# A nanobody against a nuclear transport factor 2 family protein

An aspartate on one of the target's helices accepts hydrogen bonds from both the backbone and a side chain of the starting nanobody's CDR3 loop, amid largely nonpolar surroundings. The target is a nuclear transport factor 2 family protein from Actinomycetes. All structures here are models, and all binding outcomes are predictions from them, not measurements.

Target sequence: MTNHESVSLDAAESRFQDALRRNDLEELDGLLHENVRFVGPDGMTIDKATDLAAHRSGSLVFAEVFELQREVQVFDSVGVTRATLRLVGEAGGERLDADLAYTRTWQKLHDTWTIVAAHGSVVPRREQRHPS

Starting nanobody: QVQLVESGGGLVQPGGSLRLSCAASGIDVSVILMGWYRQAPGKQRELVARSLDGYPAQYADSVKGRFTISRDNDKSTVYLQMNSLKPEDTAVYYCNINIYFGSAGINVDSWGQGTQVTVSS

Predicted starting complex, target first:
Amino acid sequence: MTNHESVSLDAAESRFQDALRRNDLEELDGLLHENVRFVGPDGMTIDKATDLAAHRSGSLVFAEVFELQREVQVFDSVGVTRATLRLVGEAGGERLDADLAYTRTWQKLHDTWTIVAAHGSVVPRREQRHPS
Amino acid sequence: QVQLVESGGGLVQPGGSLRLSCAASGIDVSVILMGWYRQAPGKQRELVARSLDGYPAQYADSVKGRFTISRDNDKSTVYLQMNSLKPEDTAVYYCNINIYFGSAGINVDSWGQGTQVTVSS
Repeated sequence: MTNHESVSLDAAESRFQDALRRNDLEELDGLLHENVRFVGPDGMTIDKATDLAAHRSGSLVFAEVFELQREVQVFDSVGVTRATLRLVGEAGGERLDADLAYTRTWQKLHDTWTIVAAHGSVVPRREQRHPS
Repeated sequence: QVQLVESGGGLVQPGGSLRLSCAASGIDVSVILMGWYRQAPGKQRELVARSLDGYPAQYADSVKGRFTISRDNDKSTVYLQMNSLKPEDTAVYYCNINIYFGSAGINVDSWGQGTQVTVSS
């Protein structure tokens, strides 16, 4: 019972990754807090409506969303998930094949976890494995 | 699908003016970064101007004071007013939008087809 909130946040993280995989706008809408903020290109802030509009455009399509690692931390009603995902698909009609490391901050309200902030960083591939 | 349609290029004499237009569809332009880039023969594509609603517009040093970017969100259109044109402004001008997927952490550029601007006497 001591890890109940941690297990619930694990499920929320998995549900979010699945929503990304499927471009499920209804699920994304439900997992994003109304006041979520993302820091975008040139340091500009992106709100929930902007993020959903981006996904609605269909410019990003995944063939694979594969989790390499995950860490989950719960601090009462605040949660942090960290995950490294391997992403394969198309972005703007070009091949996407990259690993990203994410930090997501979640808020629990009425037994429901929603994302209040998130950031992803590209993880460089280890191309110099000699003699690989 | 996001689509960009450019217009307004042409031939003009030095000192003249042109107005470029880029109509976007498939996304709300008020919440995305839009801009103009140009590429002269044998050169790299370079930023000319870019705009996000609610933020100051950004310009390349070479066009400051001569070019003005503006938006008409009701028409989903971004404009580039080009005044005091010089032969050095001769290039293909490309409309660009930049879409940041905040929840996915992925940045996607979309480009128009390009419109030729030629400044010659």

Numbering is sequential along each chain. Every edit is to the nanobody, and each trial modifies and is compared with the working design, the best so far.

## Y100L/G102W

In CDR3, Y100 lies against the target's V39, G40, P41 and I46, while G102 hydrogen-bonds through its backbone to the target's D51. Would one anticipate a drop in predicted binding with Y100L/G102W?

Yes, weaker binding is predicted. Leucine reaches only the target's P41, while tryptophan takes over the tyrosine's patch and adds F38. Moving the ring apparently does not compensate, though neither edit is isolated.

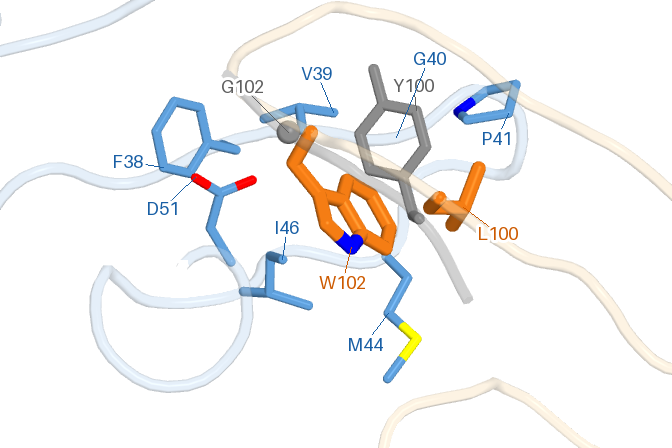
Y100L/G102W near the target's F38 to P41, I46 and D51, with old side chains gray, new ones orange and target residues blue. Here and below, any dashes link polar atoms that lie close in one sampled model; the text follows the consensus of the predictions, so the two can differ.

## D109E

D109, in CDR3, has no steady contact with the target. Does D109E increase predicted binding, decrease it or leave it unchanged?

It is essentially unchanged, and the starting design stays. Glutamate also makes no steady contact, so lengthening the side chain with the same charge probably matters little.

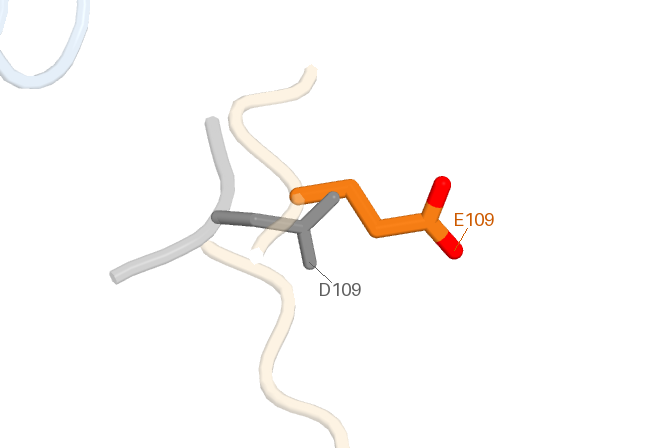
D109E, with no target residue close enough to draw.

## I32A

I32, in CDR1, likewise has no lasting target contact. Which way does predicted affinity move with I32A?

Upward, and this becomes the working design. Alanine stays off the target, but the nanobody's V31 gains the target's helical A53 and A54, and its Y55 gains a hydrogen bond to the target's D47 backbone. Removing bulk may let the neighboring loops settle closer.

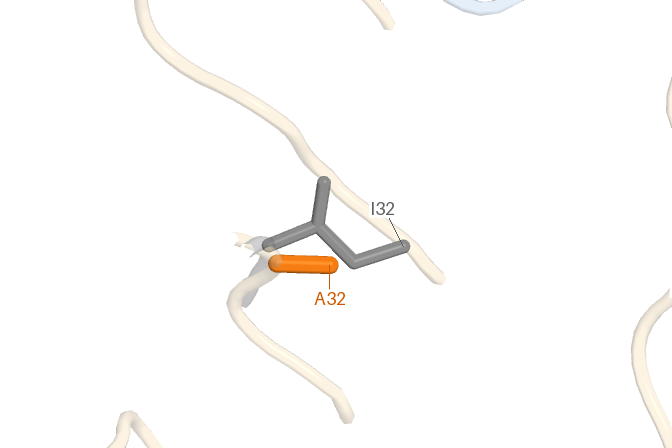
I32A, with the old binder laid onto the new pose and no target residue close enough to draw.

## F101N/A104I

In CDR3, F101 rests against the target's A54, H55, S59 and L60, and A104 touches its L20. Should F101N/A104I be expected to bind less well?

Yes, much weaker binding is expected. Asparagine retains only the target's L60, while isoleucine adds H55 and F62. Losing the ring's broad nonpolar face may outweigh that gain, or isoleucine may itself fit poorly.

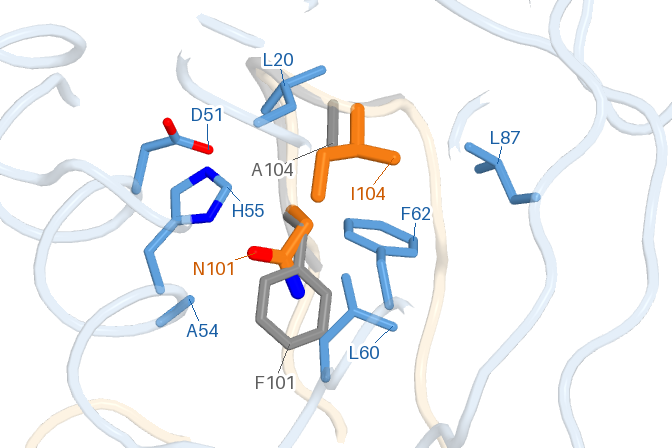
F101N/A104I near the target's L20, A54, H55, L60 and F62.

## Y100P

In the working design, Y100 covers the target's F38 through P41 and I46, and hydrogen-bonds to the V39 backbone. Is computed binding increased, decreased or unchanged by Y100P?

It is decreased. Proline keeps only the target's P41 and I46. Like leucine, it probably lacks the reach to cover this patch, and it cannot replace the hydrogen bond.

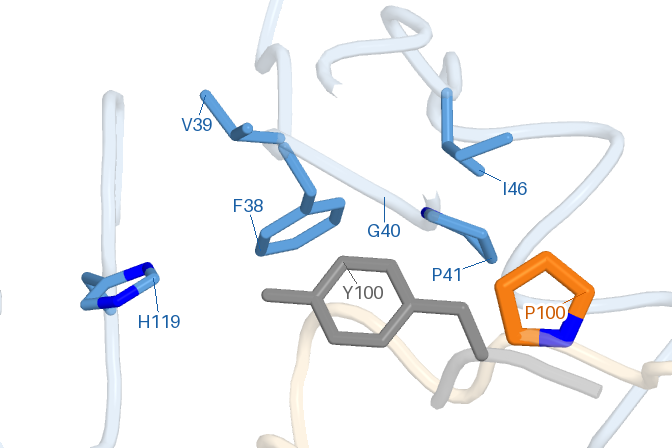
Y100P near the target's F38 to P41 and I46.

## F101K/G105S

F101 meets the target's A54, H55, S59 and L60, while G105, also in CDR3, grazes the target's L100 and G120. Where does F101K/G105S take modelled affinity?

Sharply downward. Lysine keeps the target's H55 and L60, and serine hydrogen-bonds to its G120 backbone. A flexible, charged chain probably substitutes poorly for the ring, although serine may share the blame.

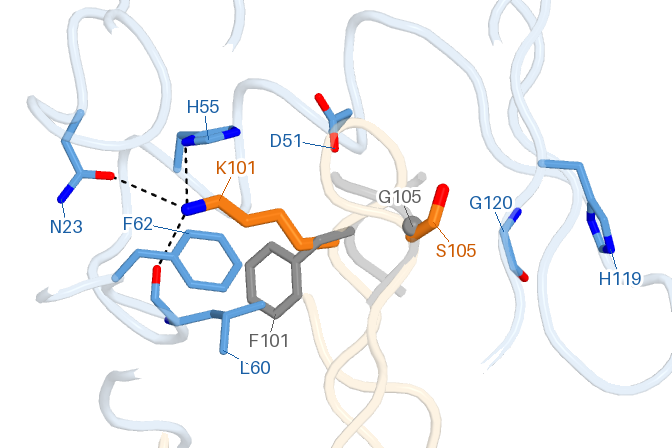
F101K/G105S near the target's H55, L60 and G120.

## G105R

G105 only brushes the target's strand residues L100 and G120. Would one anticipate lower modelled affinity with G105R?

Yes, a loss is predicted. Arginine contacts the target's L100, Y102 and G120, but the nanobody's S103 loses the target's L32 and R104, and its A104 loses L20. A side chain here may displace the loop's tip.

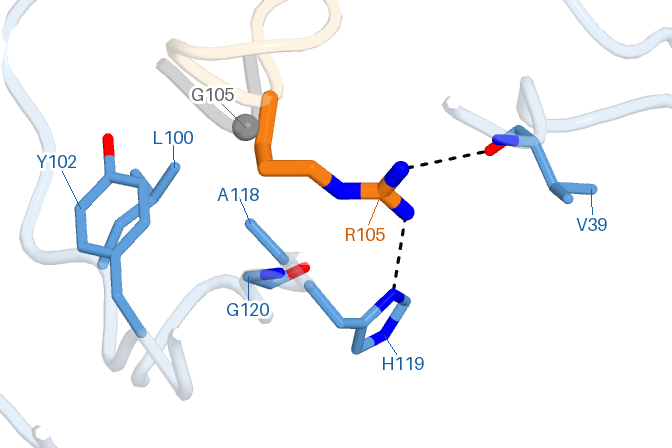
G105R near the target's L100, Y102 and G120.

## A57I/D109E

Neither A57 in CDR2 nor D109 in CDR3 steadily touches the target. Does A57I/D109E raise, lower or preserve predicted binding?

It raises it, and both edits join I32A in the working design. Neither new residue makes steady contact, though the nanobody's Q1 and V2 now meet the target's E94 and G92. The earlier neutral D109E hints at A57I, but A57I is never tried alone, and the contacts offer no clear explanation.

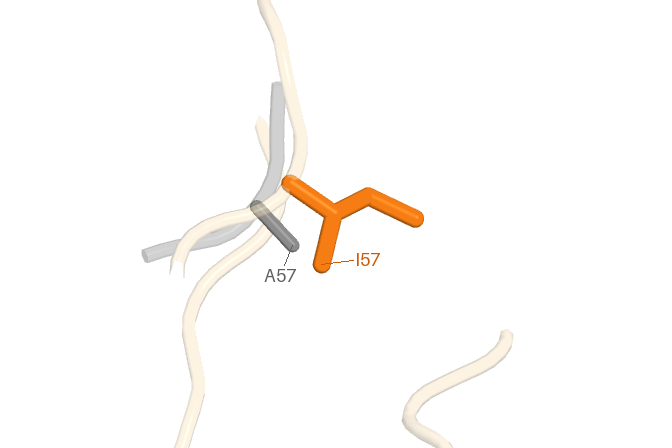
A57I, with no target residue close enough to draw.

## Y55H

Y55, in CDR2, now lies against the target's M44, I46 and T50 and hydrogen-bonds to D47 and T50. In which direction does Y55H move predicted affinity?

Downward. Histidine trades all of this for a hydrogen bond to the target's T45 backbone. Its smaller, more polar ring seems unable to combine nonpolar coverage with the reach of tyrosine's hydroxyl.

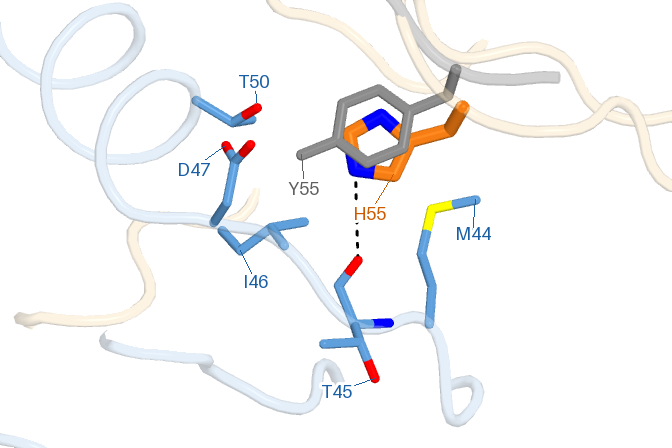
Y55H near the target's M44 to D47 and T50.

## Y55Q/G102W

Y55 spans the target's M44, I46, D47 and T50, and G102 bonds to its D51. Is Y55Q/G102W expected to bind less well than the working design?

Yes, far weaker binding is expected. Glutamine keeps only the target's M44, while tryptophan again covers F38 through P41 and I46. The lost tyrosine bonds and a second ring crowding the nanobody's Y100 could both contribute.

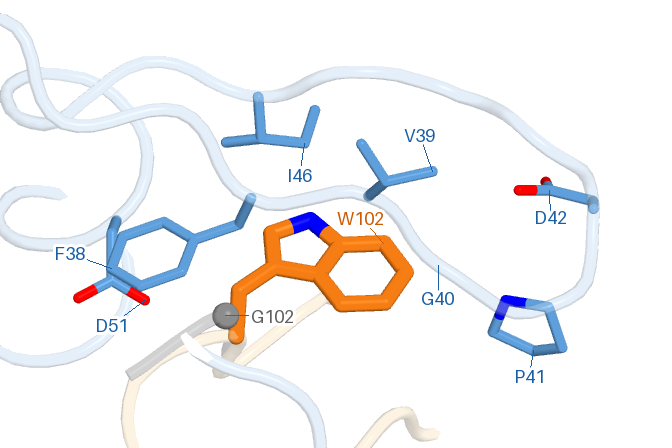
G102W near the target's F38 to D42, I46 and D51.

## G102K/G105V

G102 bonds to the target's D51, and G105 skims the target's L100, Y102 and G120. Is modelled binding increased, decreased or unchanged with G102K/G105V?

It is decreased. Lysine reaches the target's F38 and I46, and valine settles against its L100, Y102, H119 and G120. Meanwhile the nanobody's Y100 loses V39, G40 and I46, suggesting competition for space, though the two edits cannot be separated.

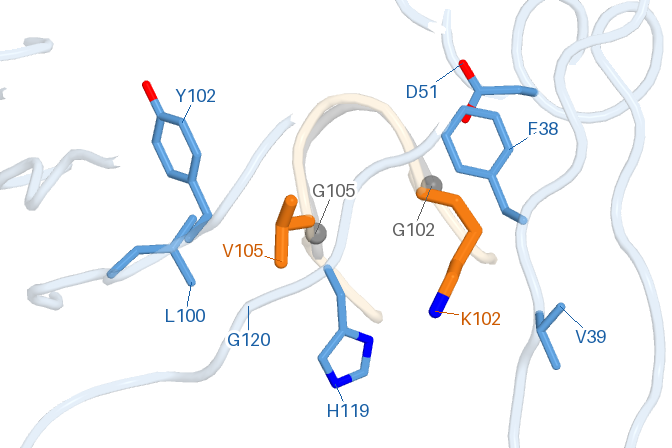
G102K/G105V near the target's F38, D51, L100, Y102, H119 and G120.

## L52I

L52, in CDR2, leans on the target's M44. Which way does computed affinity go with L52I?

Downward. Isoleucine only grazes the target's M44 and T50, and the nanobody's Y55 loses the target's I46. The two side chains are equal in size, so branching nearer the backbone probably spoils the fit.

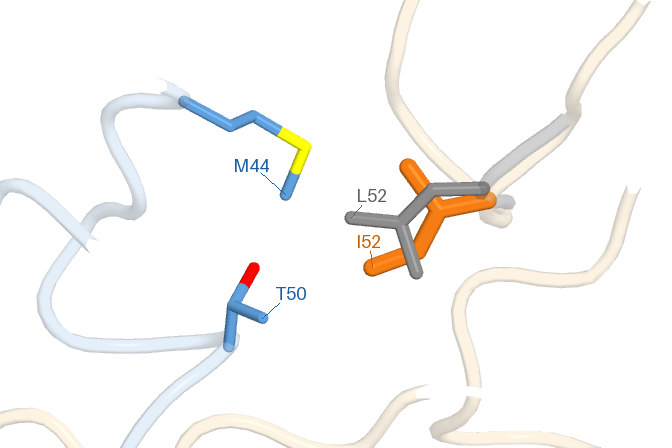
L52I near the target's M44 and T50.

## Y55D

Y55 supplies nonpolar contact with the target's M44 and I46, plus hydrogen bonds to D47 and T50. Would one anticipate a fall in computed binding with Y55D?

Yes, a large loss is predicted. Aspartate makes no steady contact, and the nanobody's L52 loses the target's M44. A short, negative side chain probably suits neither the nonpolar patch nor the target's acidic D47.

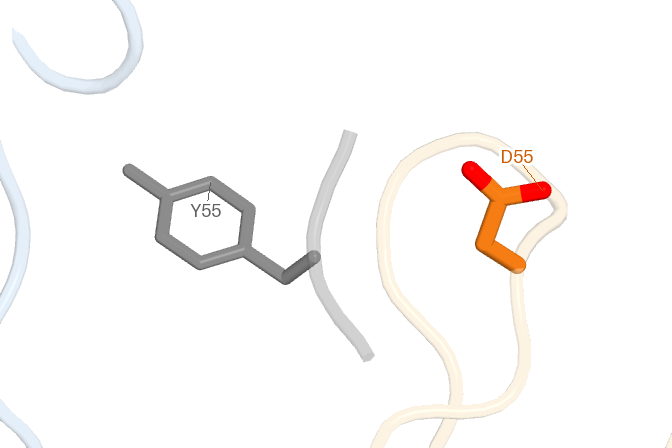
Y55D, with the old binder laid onto the new pose and no target residue close enough to draw.

## G102Y

G102 engages the target only through its backbone bond to D51. Does G102Y increase, decrease or preserve predicted binding?

It decreases it. The new tyrosine keeps that bond and covers the target's F38 through P41 and I46, but the nanobody's Y100 loses V39, G40 and I46. This single edit suggests that a bulky side chain here competes for surface that is already well covered.

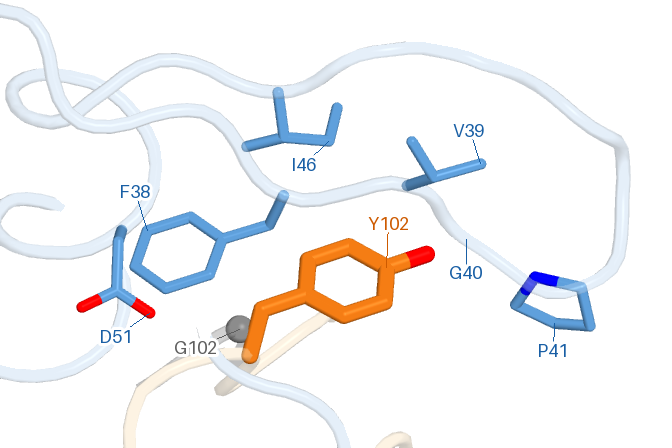
G102Y near the target's F38 to P41, I46 and D51.

## F101N

F101 sets its ring against the target's A54, H55, S59 and L60. Where does predicted affinity move with F101N alone?

Downward. Asparagine hydrogen-bonds to the target's S59 and still touches L60, but gives up A54 and H55. A polar bond seems poor compensation for the ring. The steeper fall with F101N/A104I hints that isoleucine adds harm, although that trial uses an earlier working design.

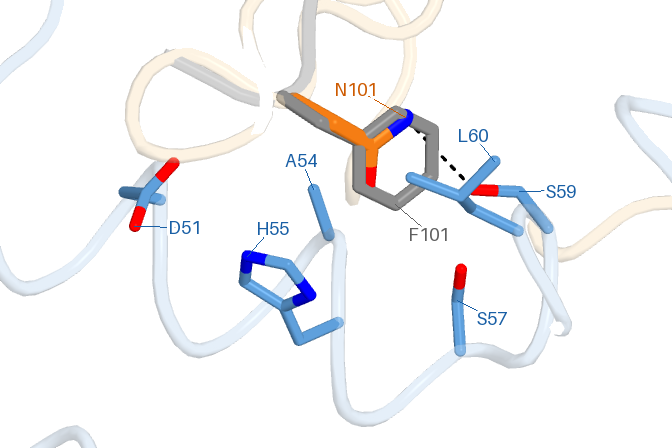
F101N near the target's A54, H55, S59 and L60.

## Y55G/G105V

Y55 holds the target's M44, I46, D47 and T50, while G105 lightly touches the target's L100, Y102 and G120. Is Y55G/G105V expected to bind less well?

Yes, much weaker binding is expected. Glycine has no steady contact, the nanobody's L52 loses the target's M44, and valine meets the target's Y102, H119 and G120. Losing the tyrosine plausibly matters, as in its other replacements, but valine's share is unknown.

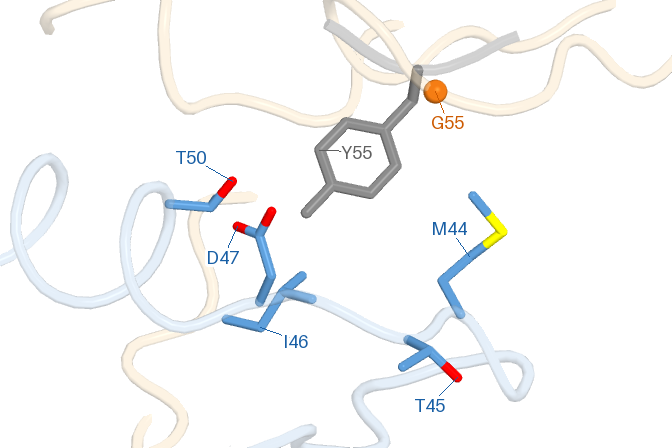
Y55G near the target's M44 to D47 and T50.

## What this target wants from a binder

The best design carries I32A/A57I/D109E and is predicted to bind far better than the start.

Final nanobody: QVQLVESGGGLVQPGGSLRLSCAASGIDVSVALMGWYRQAPGKQRELVARSLDGYPIQYADSVKGRFTISRDNDKSTVYLQMNSLKPEDTAVYYCNINIYFGSAGINVESWGQGTQVTVSS

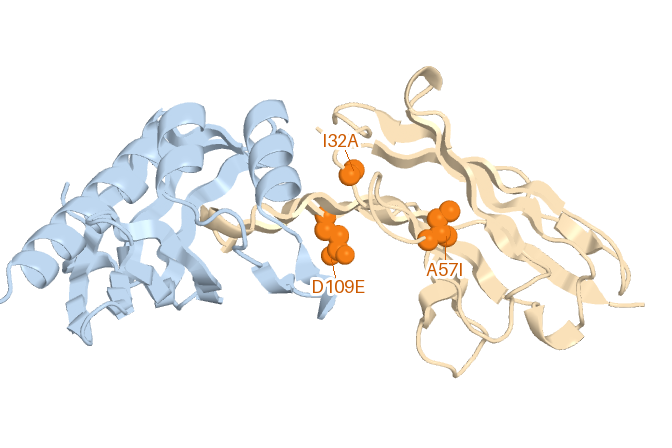
The whole final complex, with the target pale blue, the nanobody pale orange and side chains that differ from the start as orange spheres.

The predictions favor three aromatic side chains on the nanobody. Y55 combines nonpolar contact at the target's M44 and I46 with hydrogen bonds to D47 and T50. Y100 covers the target's V39 through P41 and I46, and F101 covers A54, H55, S59 and L60. Leucine is preferred to isoleucine at nanobody position 52, beside the target's M44.

The models also keep the nanobody's G102 and S103 bonded to the target's D51, and its R50 in a salt bridge with the target's D42, though S103 and R50 are never varied. Glycine is favored at nanobody positions 102 and 105, where added side chains make new contacts without improving predicted binding.

The predictions argue against replacing the three rings with smaller or more polar groups, or adding bulk at those glycines. The computed gains come from positions without steady target contact: alanine at 32, and isoleucine at 57 together with glutamate at 109.